# Reshaping a nanobody interface against a hydrolase

Target hydrolase: MIYCFDIDGTICTLTFNSSYEKAQPFPEMLKKINSLYDEGHRIIFFTARGCTSGIDHTDLTLRQLEEWGVKYHELIMNRKPHYDLLVDDKAINVEDFKRATGLK

Starting nanobody: QVQLQESGGGLEQPGGSLRLSCATSGVFFTIRAMGWYRQAPGKQRELVATFYSSGPIRYADFVEGRFTISRDNAKNTVYLQMNGLRPEDTAVYYCHAILRLSGSNILRQYWGQGTQVTVSS

Modelled complex:
Amino acid sequence: MIYCFDIDGTICTLTFNSSYEKAQPFPEMLKKINSLYDEGHRIIFFTARGCTSGIDHTDLTLRQLEEWGVKYHELIMNRKPHYDLLVDDKAINVEDFKRATGLK
Amino acid sequence: QVQLQESGGGLEQPGGSLRLSCATSGVFFTIRAMGWYRQAPGKQRELVATFYSSGPIRYADFVEGRFTISRDNAKNTVYLQMNGLRPEDTAVYYCHAILRLSGSNILRQYWGQGTQVTVSS
């Protein structure tokens, strides 16, 4: 399959005032993503970091993904709009994903 | 089409040195990160060293100051100077790049074919 994951609030903690350097990874989520990658699924990260502010967080985001040891094929920066709720036929919220995959 | 070509691997004695090279070929991209990973038999691929385009360099802890990453922007080439080689450095070393293709916001990972480094015990 092709999986598209958010970053903040999905694979790491949300941060105050866009202090993304303070984000802490969710180890069980990262382990699950790496399992999906190793099973041959395609992993995409799609983040809104910097989309409202115009600040380029690419190098920070790349460093964090490397430090957290998560495997992925693509990272998409600077295209995700800000929204309060996504309605889509191919979406699952993070809590339902955890329940469906046996994560805590 | 982007290609990464490694060279410089081989057999060395403990305490010896090797210099790995990786040339990037192709057009219409920006390098966002570039560096080296290694994989020993039966182990997961692990970071050795990487540049980020804003200037930071990251080394894995096991490097312990023995390896130095450098770049020649005119040749789109990245080097790994490996000094103080140990038998545990024996692995296939892969060039790695994260590129943004021109006209897109997509960053993709690219891997070389690998070059064998063997340090005799």

The site combined a helical face of the target, including T58, D59, L62, R63 and E66, with a strand and its flanking loops running from Y72 to R79. The binder's CDR2 faced the helix, and its CDR3 lay along the strand. Numbering is sequential along each chain and follows no antibody scheme.

Nothing here was measured: all structures and binding effects are computational predictions. Each round mutated the incumbent, the best design so far, and was judged against it. Mutated residues are always the binder's, and the partners they touch are the target's.

## Round 1: R32H + Y52E + S53N + N105L

R32 formed salt bridges with D56 and D59, Y52 packed on D59, L62 and R63, and S53 hydrogen-bonded to D59. N105 paired its backbone with M77 and leaned on R79.

There was reason to expect much weaker binding from these mutations, and no reliable complex emerged. Removing a positive charge and adding a negative one near D59 may have hurt.

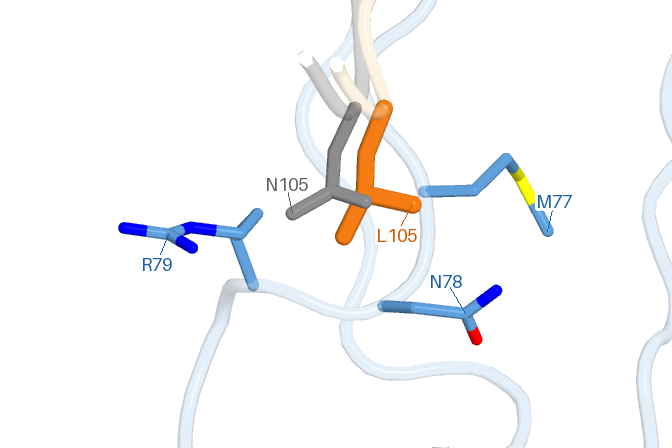
N105L near target M77, N78 and R79, with the old side chain gray, the new one orange and target residues blue. The close-ups each come from a single predicted structure, whose polar contacts are dashed; the text counts only contacts that most of the models share.

## Round 2: Y52N + R58N + R108N + Q109L

Y52 lay against the helix, R58 formed salt bridges with E66 and E67, and R108 did so with E74. Q109 packed on Y72 and hydrogen-bonded to its backbone.

Modeling suggested far looser binding, with no dependable pose. Giving up contacts on both halves of the site at once was plausibly too costly.

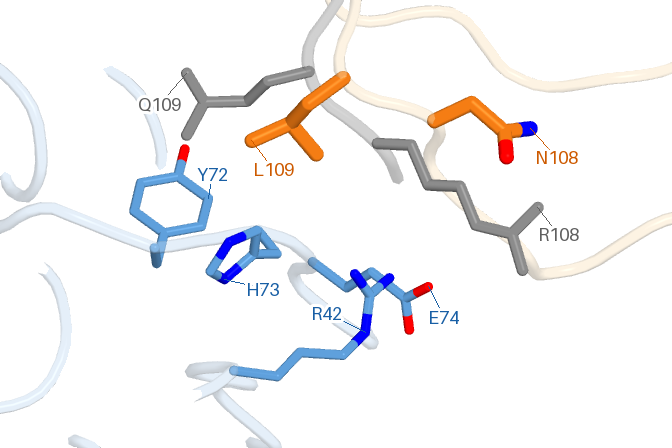
Q109L and R108N, overlaid on the incumbent's pose, with target R42, Y72, H73 and E74.

## Round 3: Y52I + S54F + N105D + I106L

Y52 covered the helix and S54 hydrogen-bonded to D59. N105 touched M77 and R79, while I106 rested on E74 and I76.

Incorporating these mutations was predicted to reduce affinity. I52 and L106 kept the old partners and D105 added a salt bridge with R79, but F54 made no lasting contact. Losing serine's hydrogen bonds, along with the binder's R32 bridge to D56, may have outweighed the gain.

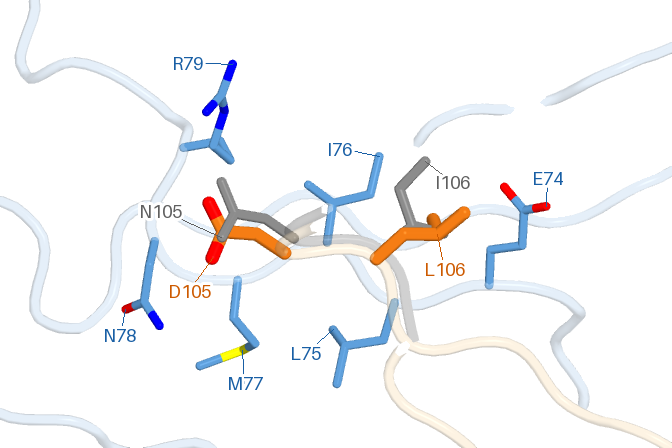
N105D and I106L along target E74 to R79.

## Round 4: Y52F + R58N

Y52 packed on D59, L62 and R63, and R58 paired with the acidic E66 and E67.

With this pair, predicted binding improved, and it became the incumbent. F52 shifted onto L62, R63 and E66. N58 and the binder's T50 both hydrogen-bonded to E66, although some bonds to D56 and D59 disappeared. Dropping the hydroxyl and shortening residue 58 may have let CDR2 settle more snugly around E66.

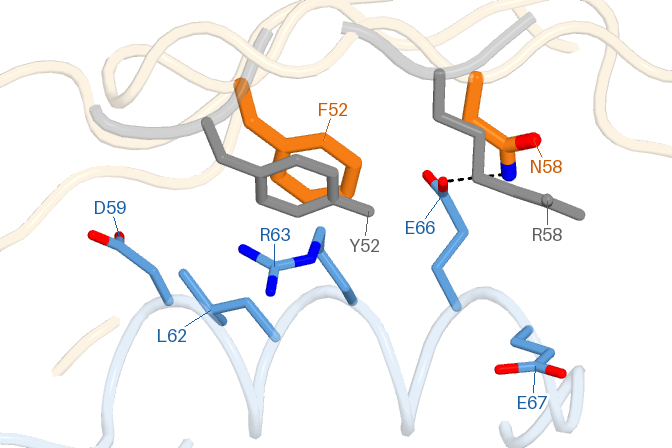
Y52F and R58N with target D59, L62, R63, E66 and E67.

## Round 5: I98L + Q109E

I98 packed on L62. Q109 hydrogen-bonded to Y72, packed against it and paired its backbone with H73.

Predicted affinity fell sharply following these mutations, and the binder could not be placed reliably. Both changes preserved side-chain size, and no contacts were available to explain the drop.

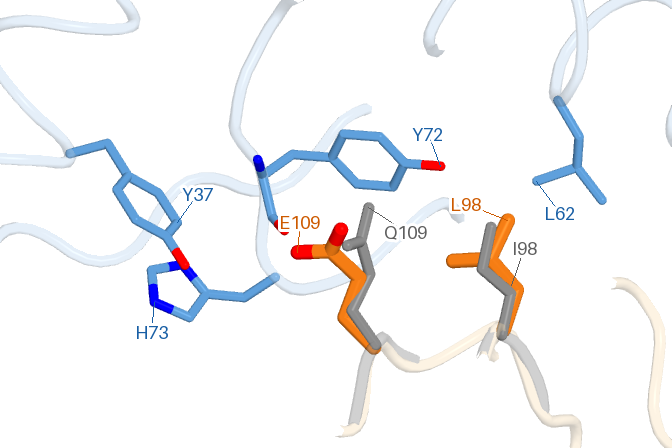
Q109E and I98L, overlaid on the incumbent's pose, with target Y37, L62, Y72 and H73.

## Round 6: F52Y + N105M

F52 rested on L62, R63 and E66. N105 paired with the M77 backbone and packed on R79.

There was reason to expect weaker binding. Y52 gained a hydrogen bond to E66, but M105 kept only the R79 packing, and the binder's Q109 lost its backbone bond to H73. Fraying at both ends of the CDR3 pairing may have been the cost.

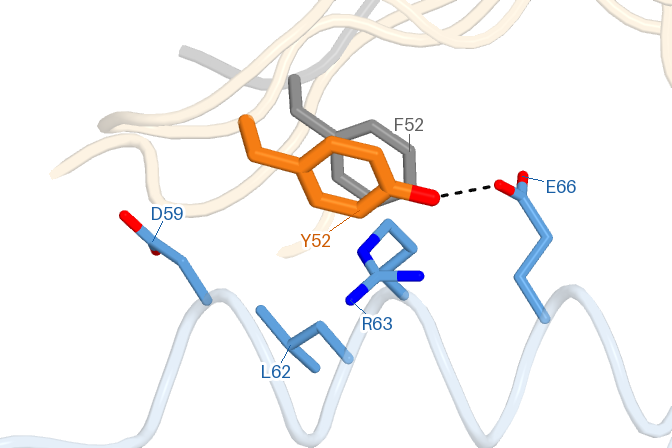
F52Y with target D59, L62, R63 and E66.

## Round 7: R32E + P56S + N105W + L107I

R32 touched T58 and bridged to D59, P56 packed on R63, and N105 met M77 and R79. L107 packed among T58, L62, L75 and M77 and paired with the L75 backbone.

The modeled complex suggested tighter binding, so all four were carried forward. E32 packed on L62, S56 merely grazed the helix, W105 kept the old contacts, and I107 retained only L75. The contacts did not explain the gain, though isoleucine's preference for strands and tryptophan's broad face against R79 may have helped.

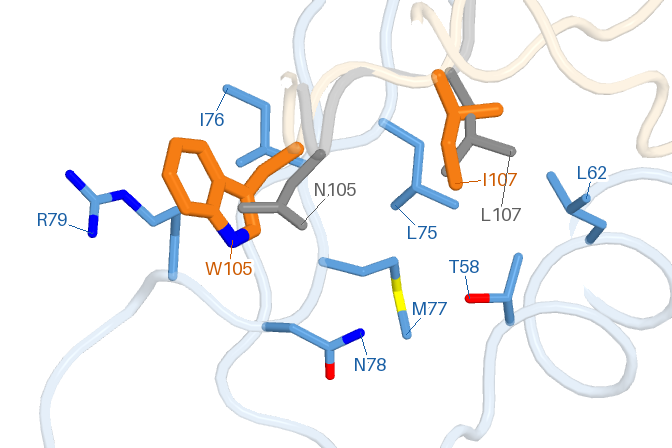
L107I and N105W with target T58, L62 and L75 to R79.

## Round 8: E32D + F52W + I107E

E32 and F52 both touched L62, with F52 also covering R63 and E66. I107 packed and paired with L75.

Incorporating these mutations was predicted to cut affinity severely, leaving no trustworthy pose. A charge beside the nonpolar L75 was a likely liability, and tryptophan may have crowded the helix.

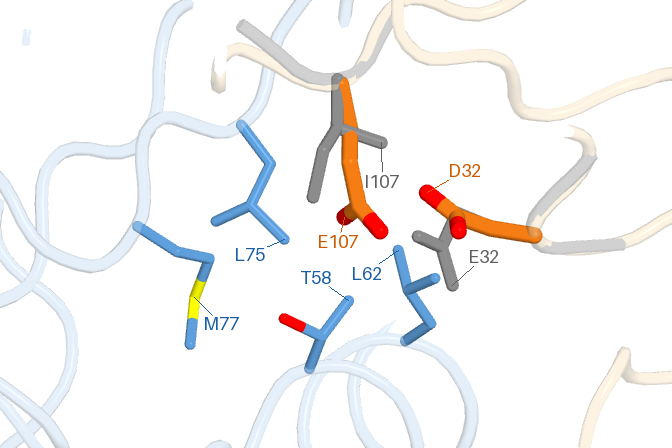
I107E and E32D, overlaid on the incumbent's pose, with target T58, L62, L75 and M77.

## Round 9: R100Q + I107D

R100 hydrogen-bonded to T58, and I107 sat against L75.

With these mutations, predicted binding weakened greatly, again without a settled complex. A second acid at 107 reinforced the suspicion that burying charge there was costly, though R100Q could have contributed.

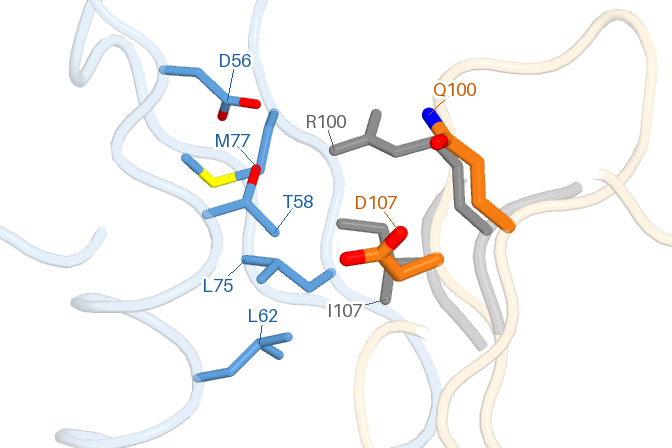
I107D and R100Q, overlaid on the incumbent's pose, with target D56, T58, L62, L75 and M77.

## Round 10: F52L + I98T + I107L

F52 covered L62, R63 and E66, I98 touched L62, and I107 held L75.

Computed affinity decreased. T98 still touched L62, and L107 reached both L62 and L75, but L52 only brushed the helix and the binder's R100 let go of T58. Leucine probably could not replace the flat ring at 52.

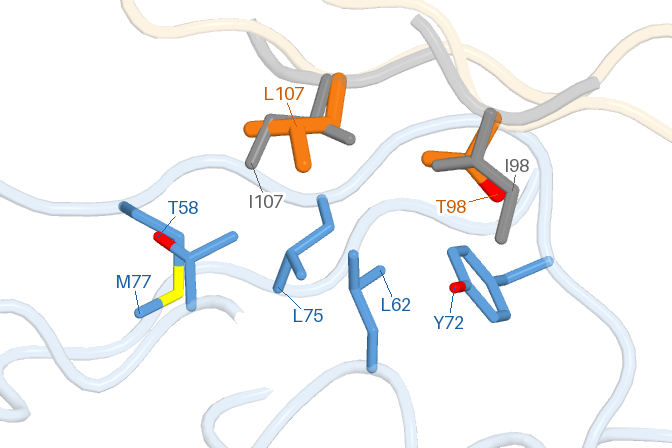
I107L and I98T with target T58, L62, Y72, L75 and M77.

## Round 11: I106D + R108W + Q109R

I106 packed on E74, which also formed a salt bridge with R108. Q109 hydrogen-bonded to Y72 and H73.

There was reason to expect far weaker binding. D106 put a negative charge beside E74, W108 packed on R42 and E74 without the bridge, and R109 lost the hydrogen bonds to Y72. Trading attraction for repulsion at E74 was a likely cause.

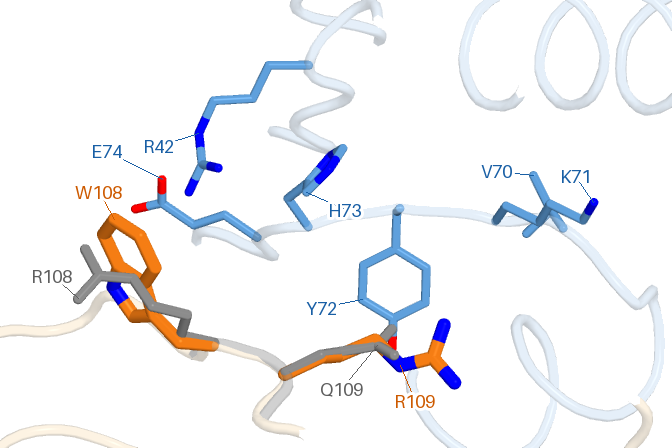
Q109R and R108W with target R42 and V70 to E74.

## Round 12: I98L + G103E + W105N + Q109E

I98 touched L62, G103 had no stable partner, W105 met M77 and R79, and Q109 held Y72 and H73.

The model pointed to tighter binding, making this the incumbent. L98 moved onto Y72, and E109 hydrogen-bonded to the target's Y37 while staying paired with H73. E103 made no lasting contact and N105 only skimmed M77, but the binder's S104 backbone bonded to R79.

I98L + Q109E had fared badly in round 5, so their effect apparently depended on the surrounding sequence.

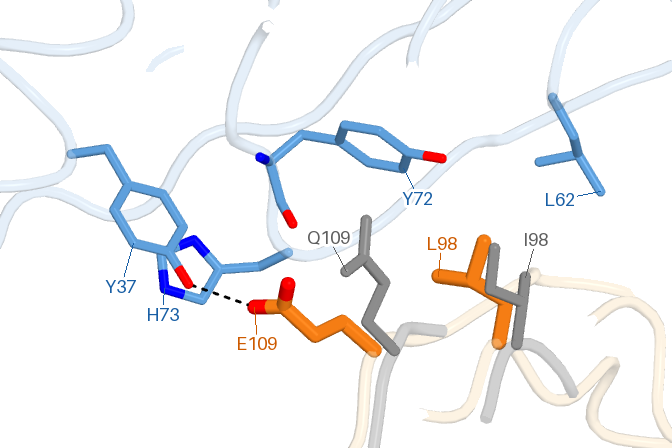
Q109E and I98L with target Y37, L62, Y72 and H73.

## Round 13: T50I + F52L + S54K

T50 hydrogen-bonded to E66, F52 spanned L62, R63 and E66, and S54 hydrogen-bonded to D59.

Incorporating these mutations was expected to reduce affinity sharply. I50 and K54 still touched their partners but formed no hydrogen bonds, and L52 reached only R63. CDR2 seemed to need both its small hydroxyl residues and its ring.

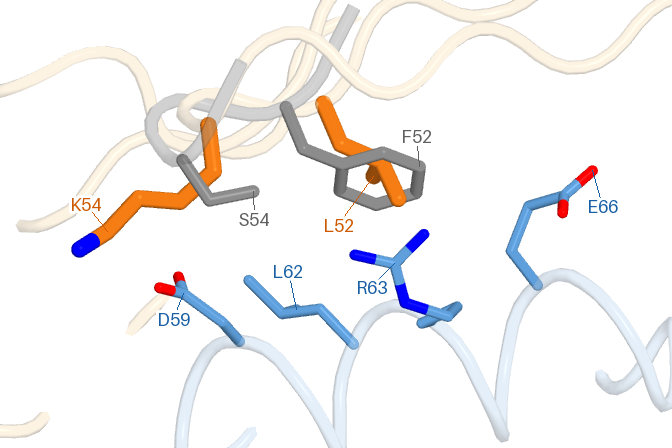
F52L and S54K with target D59, L62, R63 and E66.

## Round 14: T50S + S56F + N58F + S104N

T50 and N58 hydrogen-bonded to E66, S56 grazed R63, and the S104 backbone bonded to R79.

With these mutations, modeled binding weakened greatly. S50 and N104 kept their hydrogen bonds and F56 packed on R63, but S50 no longer packed on E66 and F58 hardly reached it. That carboxylate probably lost a useful polar partner.

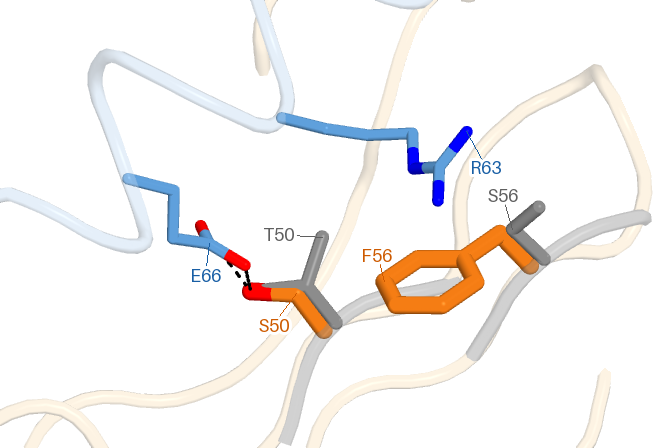
T50S and S56F with target R63 and E66.

## Round 15: F52L + L98V + S104E + I107T

F52 lay on the helix, L98 on Y72 and I107 on L75, while S104 bonded to R79.

Predicted affinity dropped steeply, and no credible pose was found. Shrinking three hydrophobic side chains together may have left too little packing.

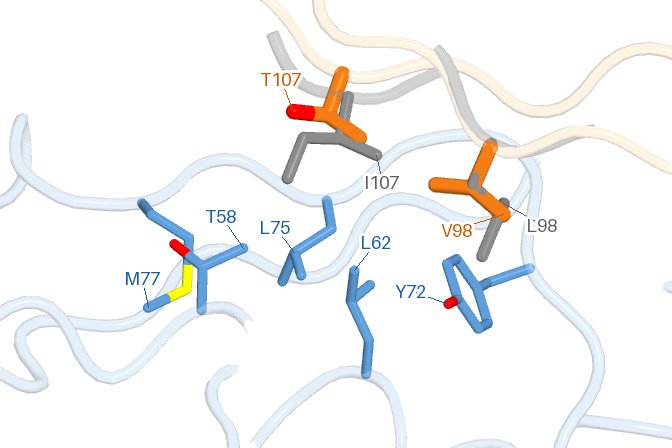
I107T and L98V, overlaid on the incumbent's pose, with target T58, L62, Y72, L75 and M77.

## Round 16: F29L + S104G + N105W

F29 had no steady partner, the S104 backbone bonded to R79, and N105 only skimmed M77.

There was reason to expect stronger binding, and all three were kept. L29 and G104 made no lasting contact, but W105 restored backbone pairing with M77 and packing on R79. Glycine's flexibility may have helped the loop seat the large ring, though no mutation was tested alone.

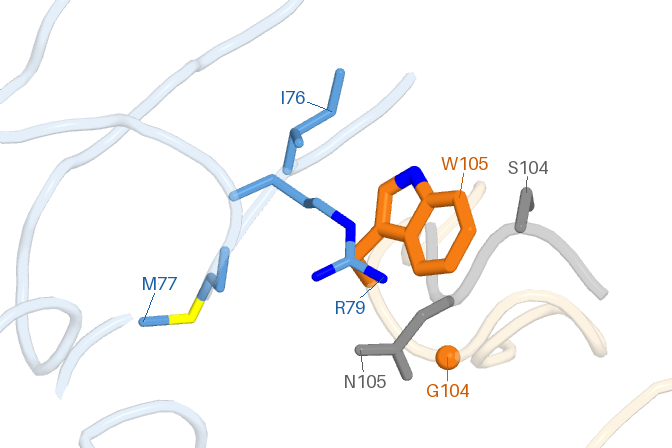
N105W and S104G with target I76, M77 and R79.

## Round 17: T50R + F52L + R100N + I107Y

T50 bonded to E66 beside the packed F52 ring, R100 bonded to T58, and I107 held L75.

The modeled complex suggested much looser binding. R50 bridged to E66 and Y107 packed widely, but L52 scarcely touched the target, N100 lost T58, and the binder's S54 left D59. The larger side chains may have pushed CDR2 out of place.

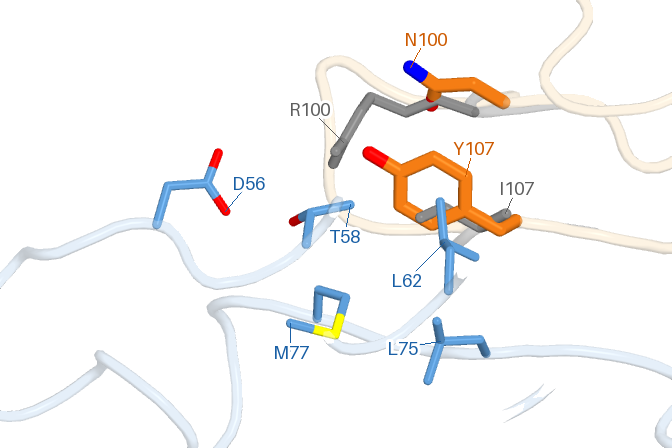
I107Y and R100N with target D56, T58, L62, L75 and M77.

## Round 18: T50K + S56D + W105Y + I107M

T50 bonded to E66 and S56 brushed D59 and R63. W105 and I107 paired with the backbones of M77 and L75.

Incorporating these mutations was predicted to lower affinity. K50 and D56 formed salt bridges with E66 and R63, and Y105 and M107 preserved the pairing. However, the binder's E32 left L62 and approached the like-charged D59, while its S54 lost the hydrogen bond there. Those shifts may have outweighed the new bridges.

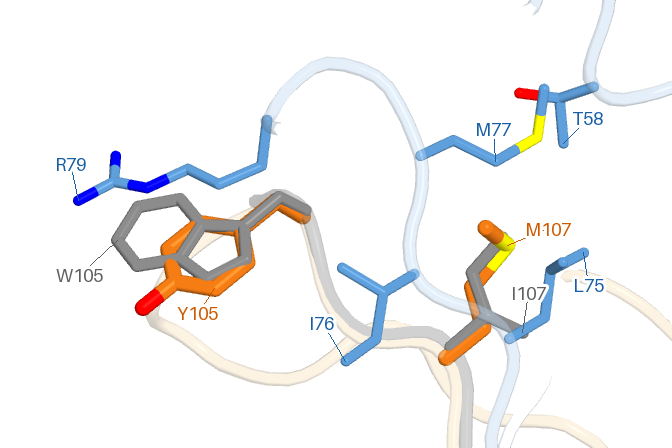
I107M and W105Y with target T58, L75, I76, M77 and R79.

## Round 19: S54D + W105N

S54 hydrogen-bonded to D59, and W105 met M77 and R79.

With this pair, predicted binding weakened. N105 kept both contacts and D54 bridged to R63, but D54 and the binder's E32 both sat close to D59. Repulsion among these acids was a plausible cause, although the smaller side chain at 105 may also have mattered.

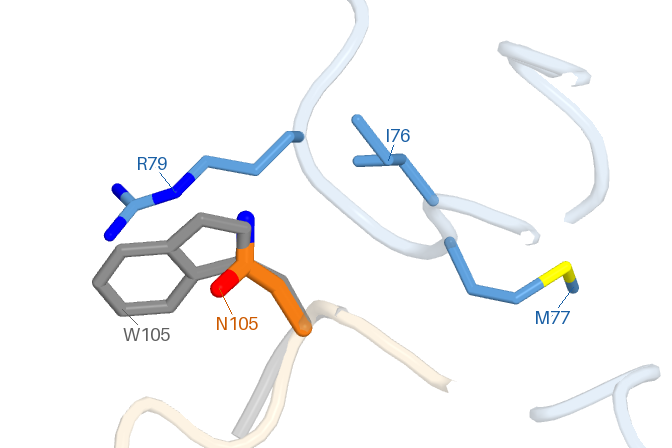
W105N with target I76, M77 and R79.

## The resulting design

The round 16 variant was the best overall. It had a confidently modeled interface and was predicted to bind far better than the start. It carried F29L + R32E + Y52F + P56S + R58N + I98L + G103E + S104G + N105W + L107I + Q109E.

Final sequence: QVQLQESGGGLEQPGGSLRLSCATSGVFLTIEAMGWYRQAPGKQRELVATFFSSGSINYADFVEGRFTISRDNAKNTVYLQMNGLRPEDTAVYYCHALLRLSEGWIIREYWGQGTQVTVSS

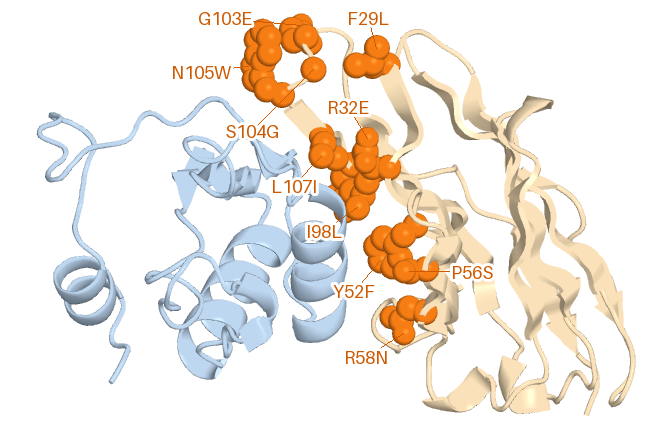
The whole final complex, with the target pale blue, the binder pale orange and side chains that differ from the start as orange spheres.

## What this target wants

Against the helix, the predictions favored phenylalanine at binder position 52, packed on the target's L62, R63 and E66. Around it they favored compact polar side chains: T50 and N58 for the target's E66, and S54 for its D59. The binder's E32 added packing on L62, and its R100 bonded to T58.

Along the strand, they favored backbone pairing of binder positions 105, 107 and 109 with the target's M77, L75 and H73. The preferred side chains were a hydrophobic isoleucine at 107, tryptophan at 105 against R79, and nonpolar I106 and positive R108 at E74. In the final background, the binder's L98 and E109 suited the target's Y72 and Y37, respectively.

The predictions disfavored variants with acids at 54, 106 or 107, a nonaromatic residue at 52, or long or bulky replacements at 50 and 54. New salt bridges did not by themselves signal a better design. Because mutations always came in groups, these preferences remain inferences from combinations.